# Reshaping a nanobody against a DUF4406 domain protein

The binder covers a largely nonpolar surface on a DUF4406 domain-containing protein from Pseudomonadota: an alanine-rich helix and the loops beside it, with a few charged residues at the rim.

Target sequence: MVVKRIYLAGPMSGLPEFNYPAFHAAAAVLRAQGYHVENPAENPQPACGTWQGYMRMSLCQIAACDCLYMLPGWRASRGARIEHGLALDLGLEVQDFGEVAGC

Starting nanobody: ELQLVESGGGLVQAGGSLTVSCAASGFAFSDLYMGWSRQAPGKERELVAMILDGGTTLYADTVEGRFTISRDNAKNTLYLQMNSLKPEDTAMYYCVAVDAALASRRGADYVYWGQGTQVTVSG

Co-folded model of the target and the binder:
């Protein structure tokens, strides 16, 4: 049985706690559903300590995934927009999560 | 022990509405991140909606604009209001809870599931 591999993408910089609670909660549920989840909020700090170092890790993780799940607010995040574009170019499945409730 | 019990499922015609509920007991309800997942016959379980820290919500594309997640901390109850139902919404709907204090850990030990409530949309 092939386990679906999901990368979580979304805004981090400039948000309270780097938005890590949202990443961790989504990852926890998805893992409990039986998916393999690459959660960038769990990534170690790269040796260089730079945004580029984090992005390089993310791009390697994405290349090994089947799907990108986009958390709300990703369009305002430079890193998430890059990751989204890469996923499209690689032919990965992309799921876009919104915040808008039905009225 | 945390216990999650779903209710409110049933048969509804396409275009109709239904609210499913999840009663939680045995835990500090306000400390939970909660959500709904669903599993249609022969398909993988999929995340439908979550309500997170501070009341922030997320919805899958397939249900955006039609479903509303909410919680009542005084009643220890999570809700999913489903409007404009389609036959493809037919699934077992599961309540899921995540201990927010432990959400940074890898693994499923702090994730709790209900038994599910069946929603069937005829059309």
């Amino acid at each position: 049985m092939v386990v679906k591999r999901i990368y979580l993408a979304g805004p981090m910089s400039g948000l309270p706690e780097f938005n890590y609670p949202a990443f961790h909660a989504a990852a926890a549920v998805l893992r409990a559903q039986g998916y393999h989840v690459e959660n960038p909020a769990e990534n170690p700090q790269p040796a260089c300590g730079t945004w580029q170092g984090y992005m390089r890790m993310s791009l390697c993780q994405i290349a090994a995934c089947d799907c990108l799940y986009m958390l709300p607010g990703w369009r305002a995040s430079r890193g998430a927009r890059i990751e989204h574009g890469l996923a499209l170019d690689l032919g990965l499945e992309v799921q876009d999560f919104g915040e808008v409730a039905g009225c | 022990e945390l216990q999650l019990v779903e209710s409110g499922g049933g048969l509804v015609q396409a275009g109709g509405s239904l609210t499913v509920s999840c009663a939680a007991s045995g835990f500090a309800f306000s400390d939970l991140y909660m959500g709904w997942s669903r599993q249609a016959p022969g398909k993988e379980r999929e995340l439908v909606a979550m309500i997170l820290d501070g009341g922030t919500t997320l919805y899958a594309d397939t249900v955006e604009g039609r479903f509303t997640i909410s919680r009542d901390n005084a009643k220890n109850t999570l809700y999913l209001q489903m409007n404009s139902l389609k036959p493809e919404d037919t699934a077992m709907y599961y309540c899921v809870a995540v201990d927010a204090a432990l959400a940074s850990r890898r693994g499923a030990d702090y994730v709790y599931w209900g038994q599910g409530t069946q929603v069937t949309v005829s059309g």

All structures and changes in binding here are predicted, not measured. Numbering runs sequentially along each chain rather than following an antibody scheme.

At the start, the binder's CDR1 and CDR2 loops cover the helix near target Pro21, its framework meets target Gln33 and Phe97, and CDR3 lies along target His24, Ala28 and Ala32. Each trial modifies the parent, meaning the best design so far.

## Trial 1: Leucine 58 to valine, tyrosine 110 to asparagine

With these substitutions, predicted binding is greatly diminished. In the parent, binder Leu58 rests against target Pro72 and Phe97, and binder Tyr110 against target Ala28. The variant cannot be placed reliably, so lost nonpolar contact is only a possible cause. The parent stays.

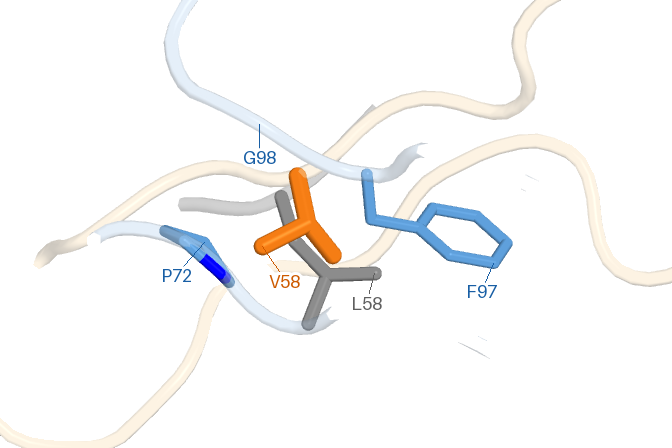
Leucine 58 to valine near target Pro72 and Phe97, with the old side chain gray, the new one orange and target residues blue. Dashes in these pictures mark polar contacts in a single prediction; the text counts only contacts that most of the models share.

## Trial 2: Serine 104 to glycine, arginine 105 to isoleucine

This variant gains predicted affinity. Binder Ser104 lies against target His24, whereas glycine only grazes His24 and Glu42. Binder position 105 makes no lasting contact either way. The contacts do not explain the gain, though glycine may let the loop bend more comfortably. Both substitutions are carried forward.

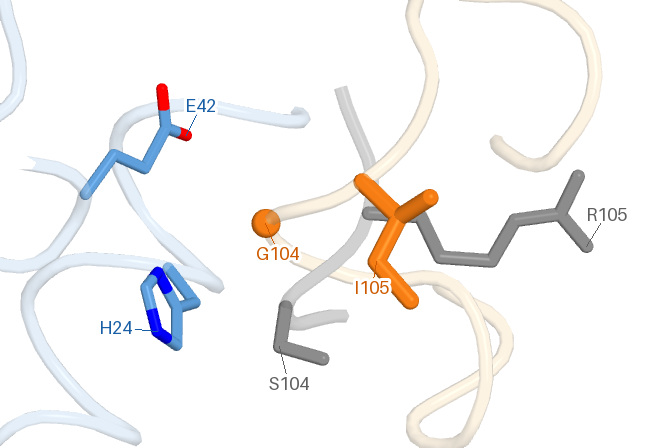
Serine 104 to glycine and arginine 105 to isoleucine, with target His24 and Glu42.

## Trial 3: Leucine 52 to tyrosine, threonine 56 to serine, valine 96 to tryptophan

Carrying these three, the binder forms a stronger modelled interaction than the parent. Binder Val96 only brushes target Val29, while tryptophan presses on both Ala25 and Val29. Binder position 52 still covers target Pro21 and Ala22, and position 56 makes no steady contact. Nearby, binder Met50 shifts from target Val29 to Phe97.

A large ring plausibly fills space above the helix's short side chains, although its effect is not isolated. All three substitutions are kept.

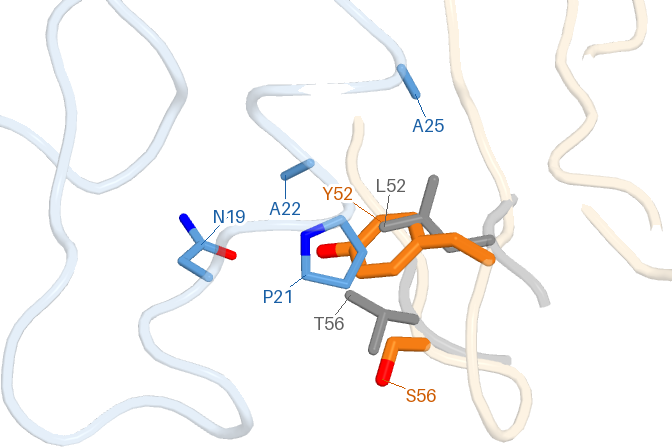
Leucine 52 to tyrosine and threonine 56 to serine, with target Pro21 and Ala22.

## Trial 4: Methionine 50 to isoleucine, aspartate 53 to isoleucine, alanine 103 to histidine

Computed binding strength is far lower than the parent's. Beforehand, binder Met50 touches target Ala22, Ala25 and Phe97, binder Asp53 sits near the like-charged target Glu17, and binder Ala103 skims target His24. No dependable model of the variant emerges to show which change matters, and none is kept.

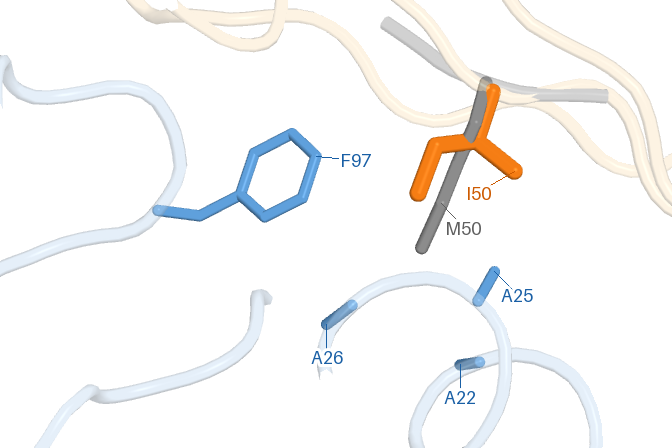
Methionine 50 to isoleucine, with target Ala22, Ala25 and Phe97.

## Trial 5: Methionine 50 to isoleucine, tyrosine 52 to leucine

The outcome is a predicted gain in binding. Binder Ile50 holds target Ala25 and Phe97 but gives up Ala22, which binder Leu58 now reaches. The restored Leu52 covers target Pro21 and Ala22 as tyrosine did.

Isoleucine is stiffer than methionine and may fit this shallow patch better. The result also suggests that Tyr52 was dispensable, and that Ile50 alone does not account for trial 4. This variant becomes the parent.

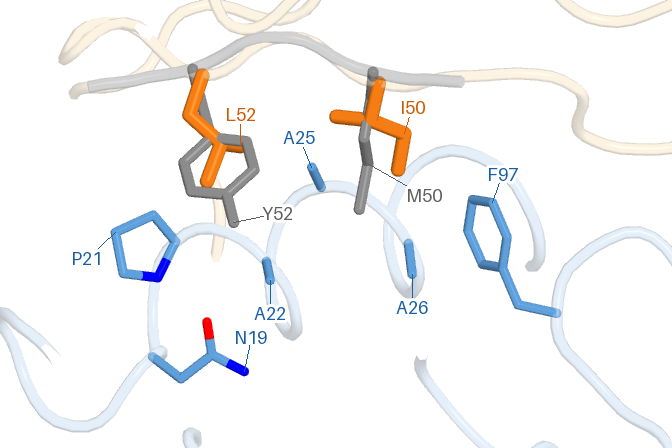
Methionine 50 to isoleucine and tyrosine 52 to leucine, with target Pro21, Ala22, Ala25 and Phe97.

## Trial 6: Tryptophan 96 to leucine, alanine 103 to histidine

This variant is expected to bind much less tightly. Binder Leu96 still meets target Val29, but His103 only grazes target His24, where alanine sat snugly. Binder Asp109 also loses its salt bridge to target Arg31. Less bulk at 96 or more at 103 may displace CDR3. The parent is retained.

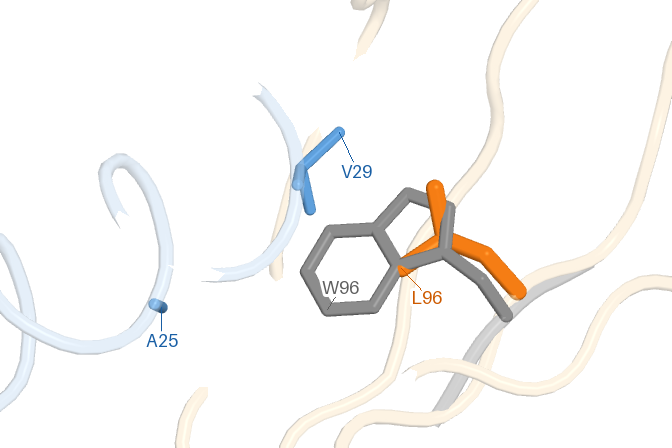
Tryptophan 96 to leucine, with target Ala25 and Val29.

## Trial 7: Tyrosine 33 to isoleucine, alanine 103 to histidine, valine 111 to tyrosine

In the presence of these substitutions, modelled binding drops sharply. In the parent, binder Tyr33 covers target Pro21 and Ala25, binder Ala103 meets target His24, and binder Val111 covers target Ala28 and Ala32. The variant's placement is uncertain, but two larger rings could crowd the helix. It is set aside.

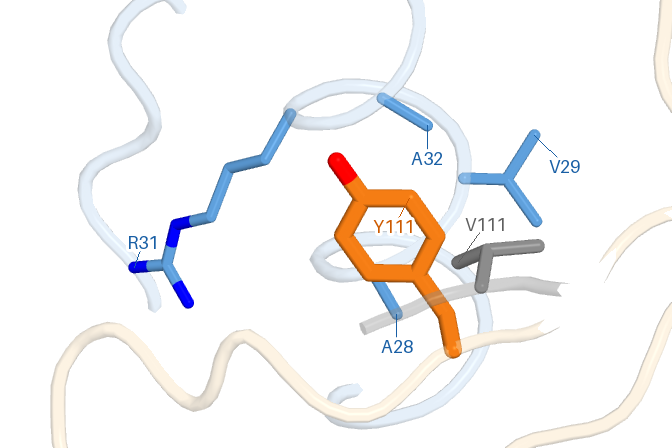
Valine 111 to tyrosine, with target Ala28 and Ala32.

## Trial 8: Isoleucine 50 to methionine, alanine 100 to valine, aspartate 109 to asparagine

The variant loses predicted affinity. Binder Met50 regains target Ala22, and binder position 100 has no steady contact before or after. Neutral Asn109 stays on target Ala28 without the salt bridge to Arg31, and binder Ala103 slips off target His24. The loss fits a preference for isoleucine at 50, without proving it. The parent stands.

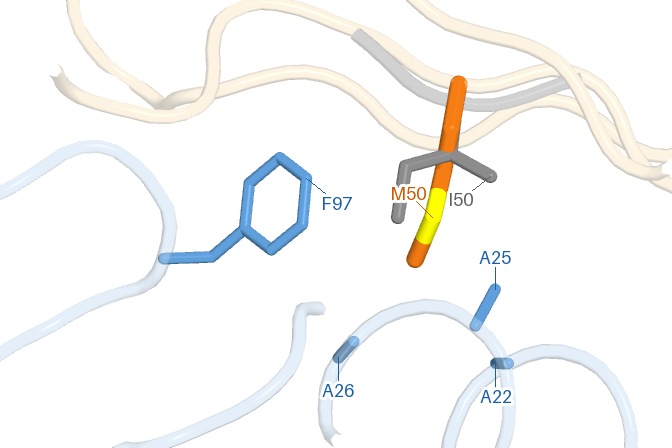
Isoleucine 50 to methionine, with target Ala22, Ala25 and Phe97.

## Trial 9: Tyrosine 59 to methionine, tryptophan 96 to glutamine, glycine 104 to threonine

With these changes, the computed interaction is far weaker than the parent's. Binder Tyr59 and Gly104 touch the target only lightly, while Trp96 leans on target Val29. The variant yields no trustworthy structure. Polar glutamine may suit that valine poorly, or threonine may restrict the loop. Nothing is carried forward.

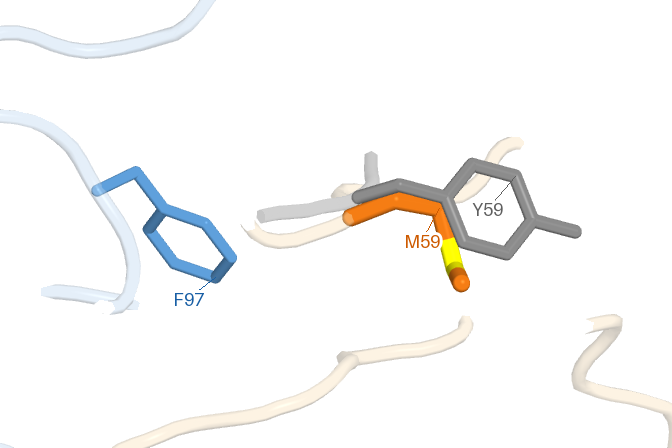
Tyrosine 59 to methionine, with target Phe97.

## Trial 10: Isoleucine 50 to methionine, tryptophan 96 to valine, aspartate 109 to asparagine

Predicted binding strength is far below the parent's. Binder Met50 trades target Phe97 for Val29, binder Val96 still reaches target Val29, and Asn109 loses steady contact. Trial 8 shares two of these substitutions and suffers less, which points to the value of tryptophan's broad surface. The parent is unchanged.

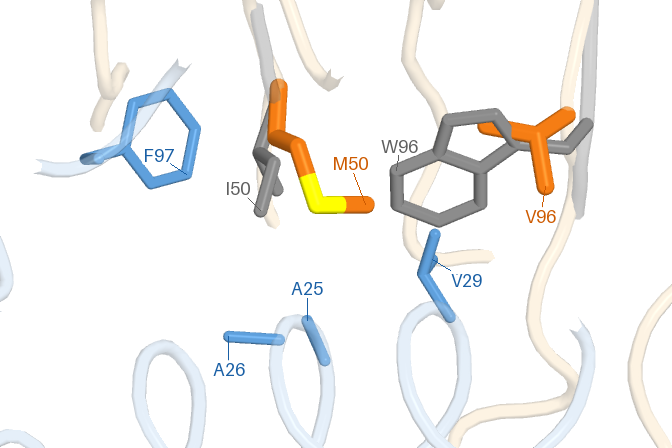
Isoleucine 50 to methionine and tryptophan 96 to valine, with target Ala25, Val29 and Phe97.

## Trial 11: Tyrosine 59 to tryptophan, aspartate 109 to glutamate, valine 111 to isoleucine

The result is a large predicted loss of binding. Binder Trp59 remains marginal, brushing target Phe97. Binder Glu109 keeps its charge but loses the bridge to target Arg31, and binder Ile111 shifts from target Ala28 to Val29 while keeping Ala32. Even one extra carbon may upset a close fit. The variant is dropped.

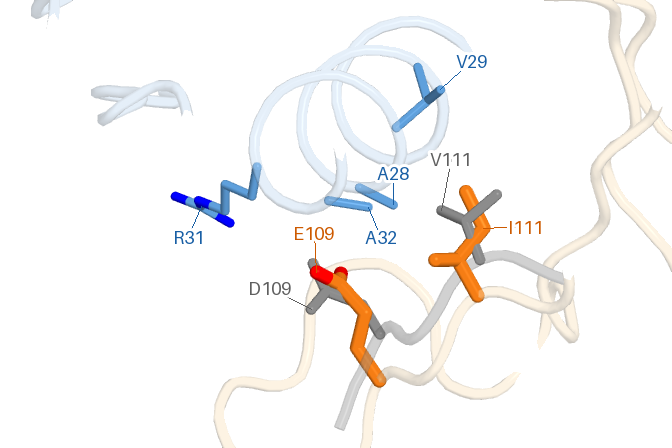
Valine 111 to isoleucine and aspartate 109 to glutamate, with target Ala28, Val29, Arg31 and Ala32.

## Trial 12: Leucine 58 to tyrosine, alanine 103 to glutamine

This variant is predicted to bind far less tightly. Binder Tyr58 gains a hydrogen bond to target Asn19 but leaves Pro72, while binder Gln103 still meets target His24. A hydrogen bond that competes with water may not repay lost packing, and glutamine may be too large. The parent remains.

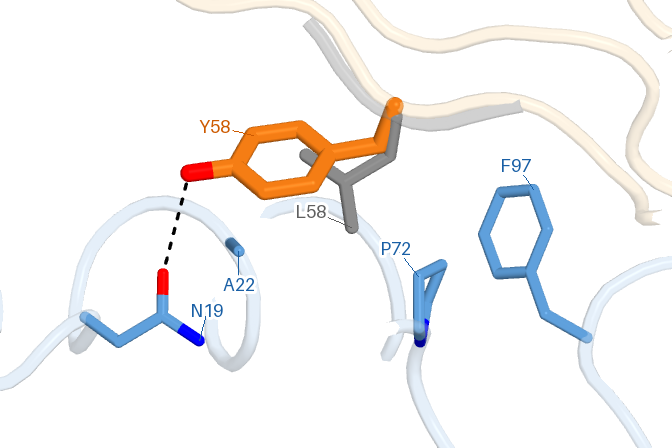
Leucine 58 to tyrosine, with target Asn19, Ala22 and Pro72.

## Trial 13: Tryptophan 96 to tyrosine, alanine 103 to leucine

With this pair, computed binding is much diminished. Binder Tyr96 keeps target Val29, and binder Leu103 spreads from target His24 onto Pro21 and Ala25. However, binder Tyr33 loses target Ala25, and binder Asp109 loses target Ala28 and Arg31. Leucine may win its contacts by prying neighbours away. Neither substitution is kept.

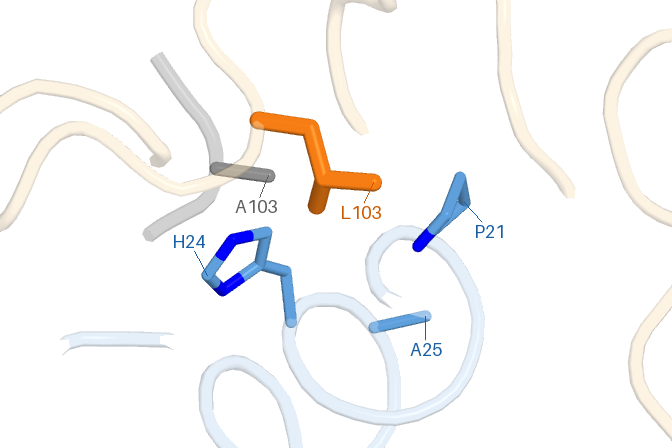
Alanine 103 to leucine, with target Pro21, His24 and Ala25.

## Trial 14: Tyrosine 33 to leucine, aspartate 109 to asparagine

The variant roughly keeps its predicted affinity. Binder Leu33 covers target Pro21 and Ala25 as tyrosine does, while Asn109 gives up the bridge to target Arg31. That bridge seems dispensable here, though new contacts, including binder Trp96 on target Ala25, may compensate. The parent stays.

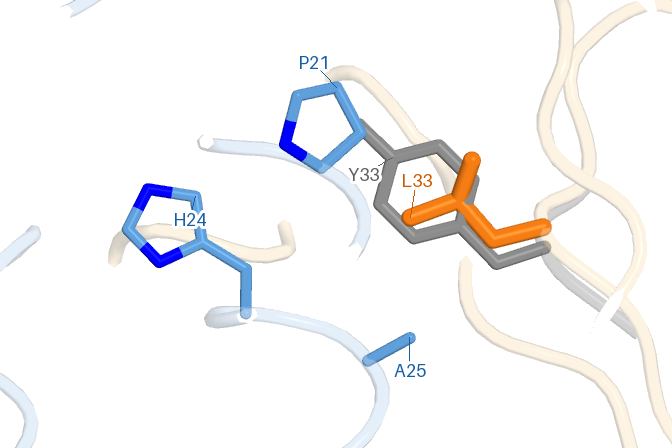
Tyrosine 33 to leucine, with target Pro21 and Ala25.

## Trial 15: Leucine 52 to aspartate, arginine 106 to glutamate

Carrying these, the binder forms a modelled interaction that about matches the parent's. Binder Asp52 keeps target Pro21, loses Ala22 and approaches the negative Glu17. Binder Glu106 lies against target Arg31, as arginine did, and adds a salt bridge, but also nears the negative Glu42. Attraction and repulsion may cancel. Neither change is adopted.

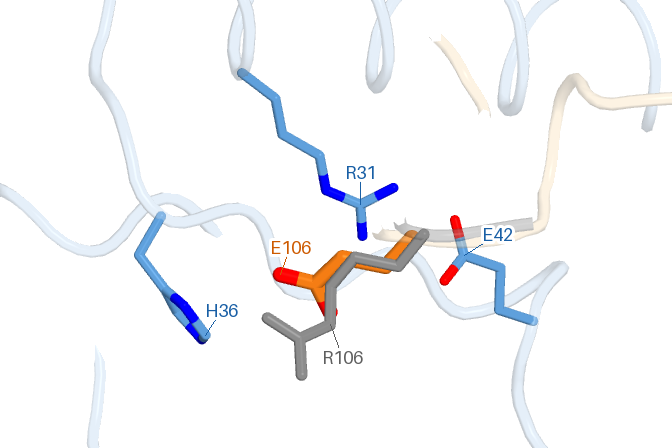
Arginine 106 to glutamate, with target Arg31 and Glu42.

## Trial 16: Arginine 106 to proline, aspartate 109 to asparagine

Computed binding strength seems level with the parent's. Binder Pro106 rests on target Glu42 instead of Arg31, and binder Asn109 only skims target Ala28, with no salt bridge. Removing both charges costs little, suggesting that this rim contributes modestly. The parent is kept.

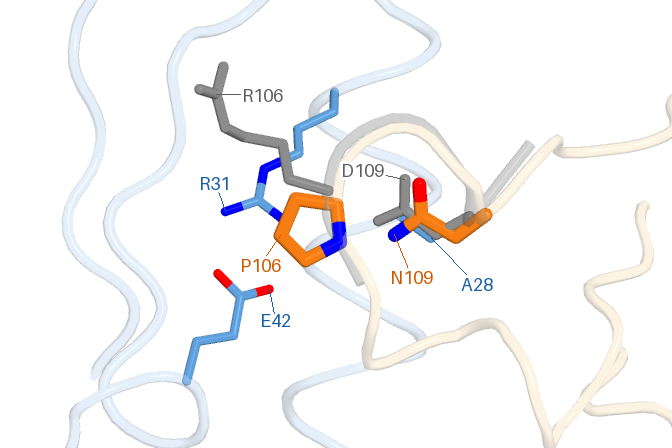
Arginine 106 to proline and aspartate 109 to asparagine, with target Ala28, Arg31 and Glu42.

## What this target wants from a binder

The best design comes from trial 5 and is predicted to bind far better than the start. It carries Ile50, Ser56, Trp96, Gly104 and Ile105.

Final nanobody: ELQLVESGGGLVQAGGSLTVSCAASGFAFSDLYMGWSRQAPGKERELVAIILDGGSTLYADTVEGRFTISRDNAKNTLYLQMNSLKPEDTAMYYCWAVDAALAGIRGADYVYWGQGTQVTVSG

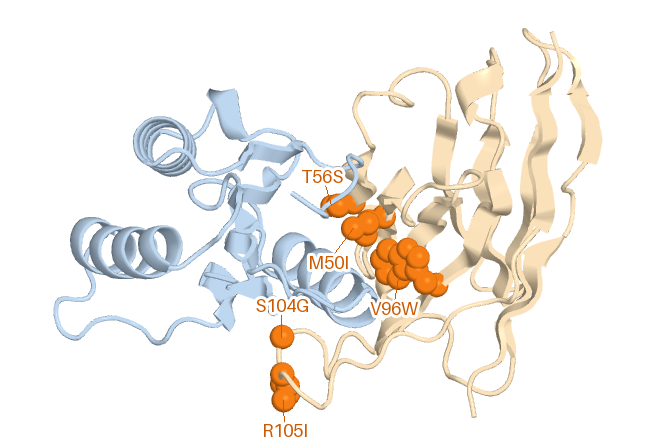
The final complex, with the target pale blue, the binder pale orange and side chains that differ from the start as orange spheres.

The predictions favor close nonpolar packing along the target's helix and Phe97. On the binder, that means a broad tryptophan at 96 over target Val29, isoleucine at 50 against target Ala25 and Phe97, and leucine at 58 against target Ala22 and Pro72. Binder Leu47, Val98 and Trp113 extend this surface but are untested. Positions 33, 52 and 106 appear more tolerant, and the salt bridge from Asp109 appears optional.

They also favor small side chains where CDR3 lies close to the helix, at binder Ala103 and Val111. Every variant that enlarges either one, or replaces Trp96 or Leu58, is predicted to bind far worse. Those substitutions always come with others, so individual blame is uncertain, but they are the first to avoid.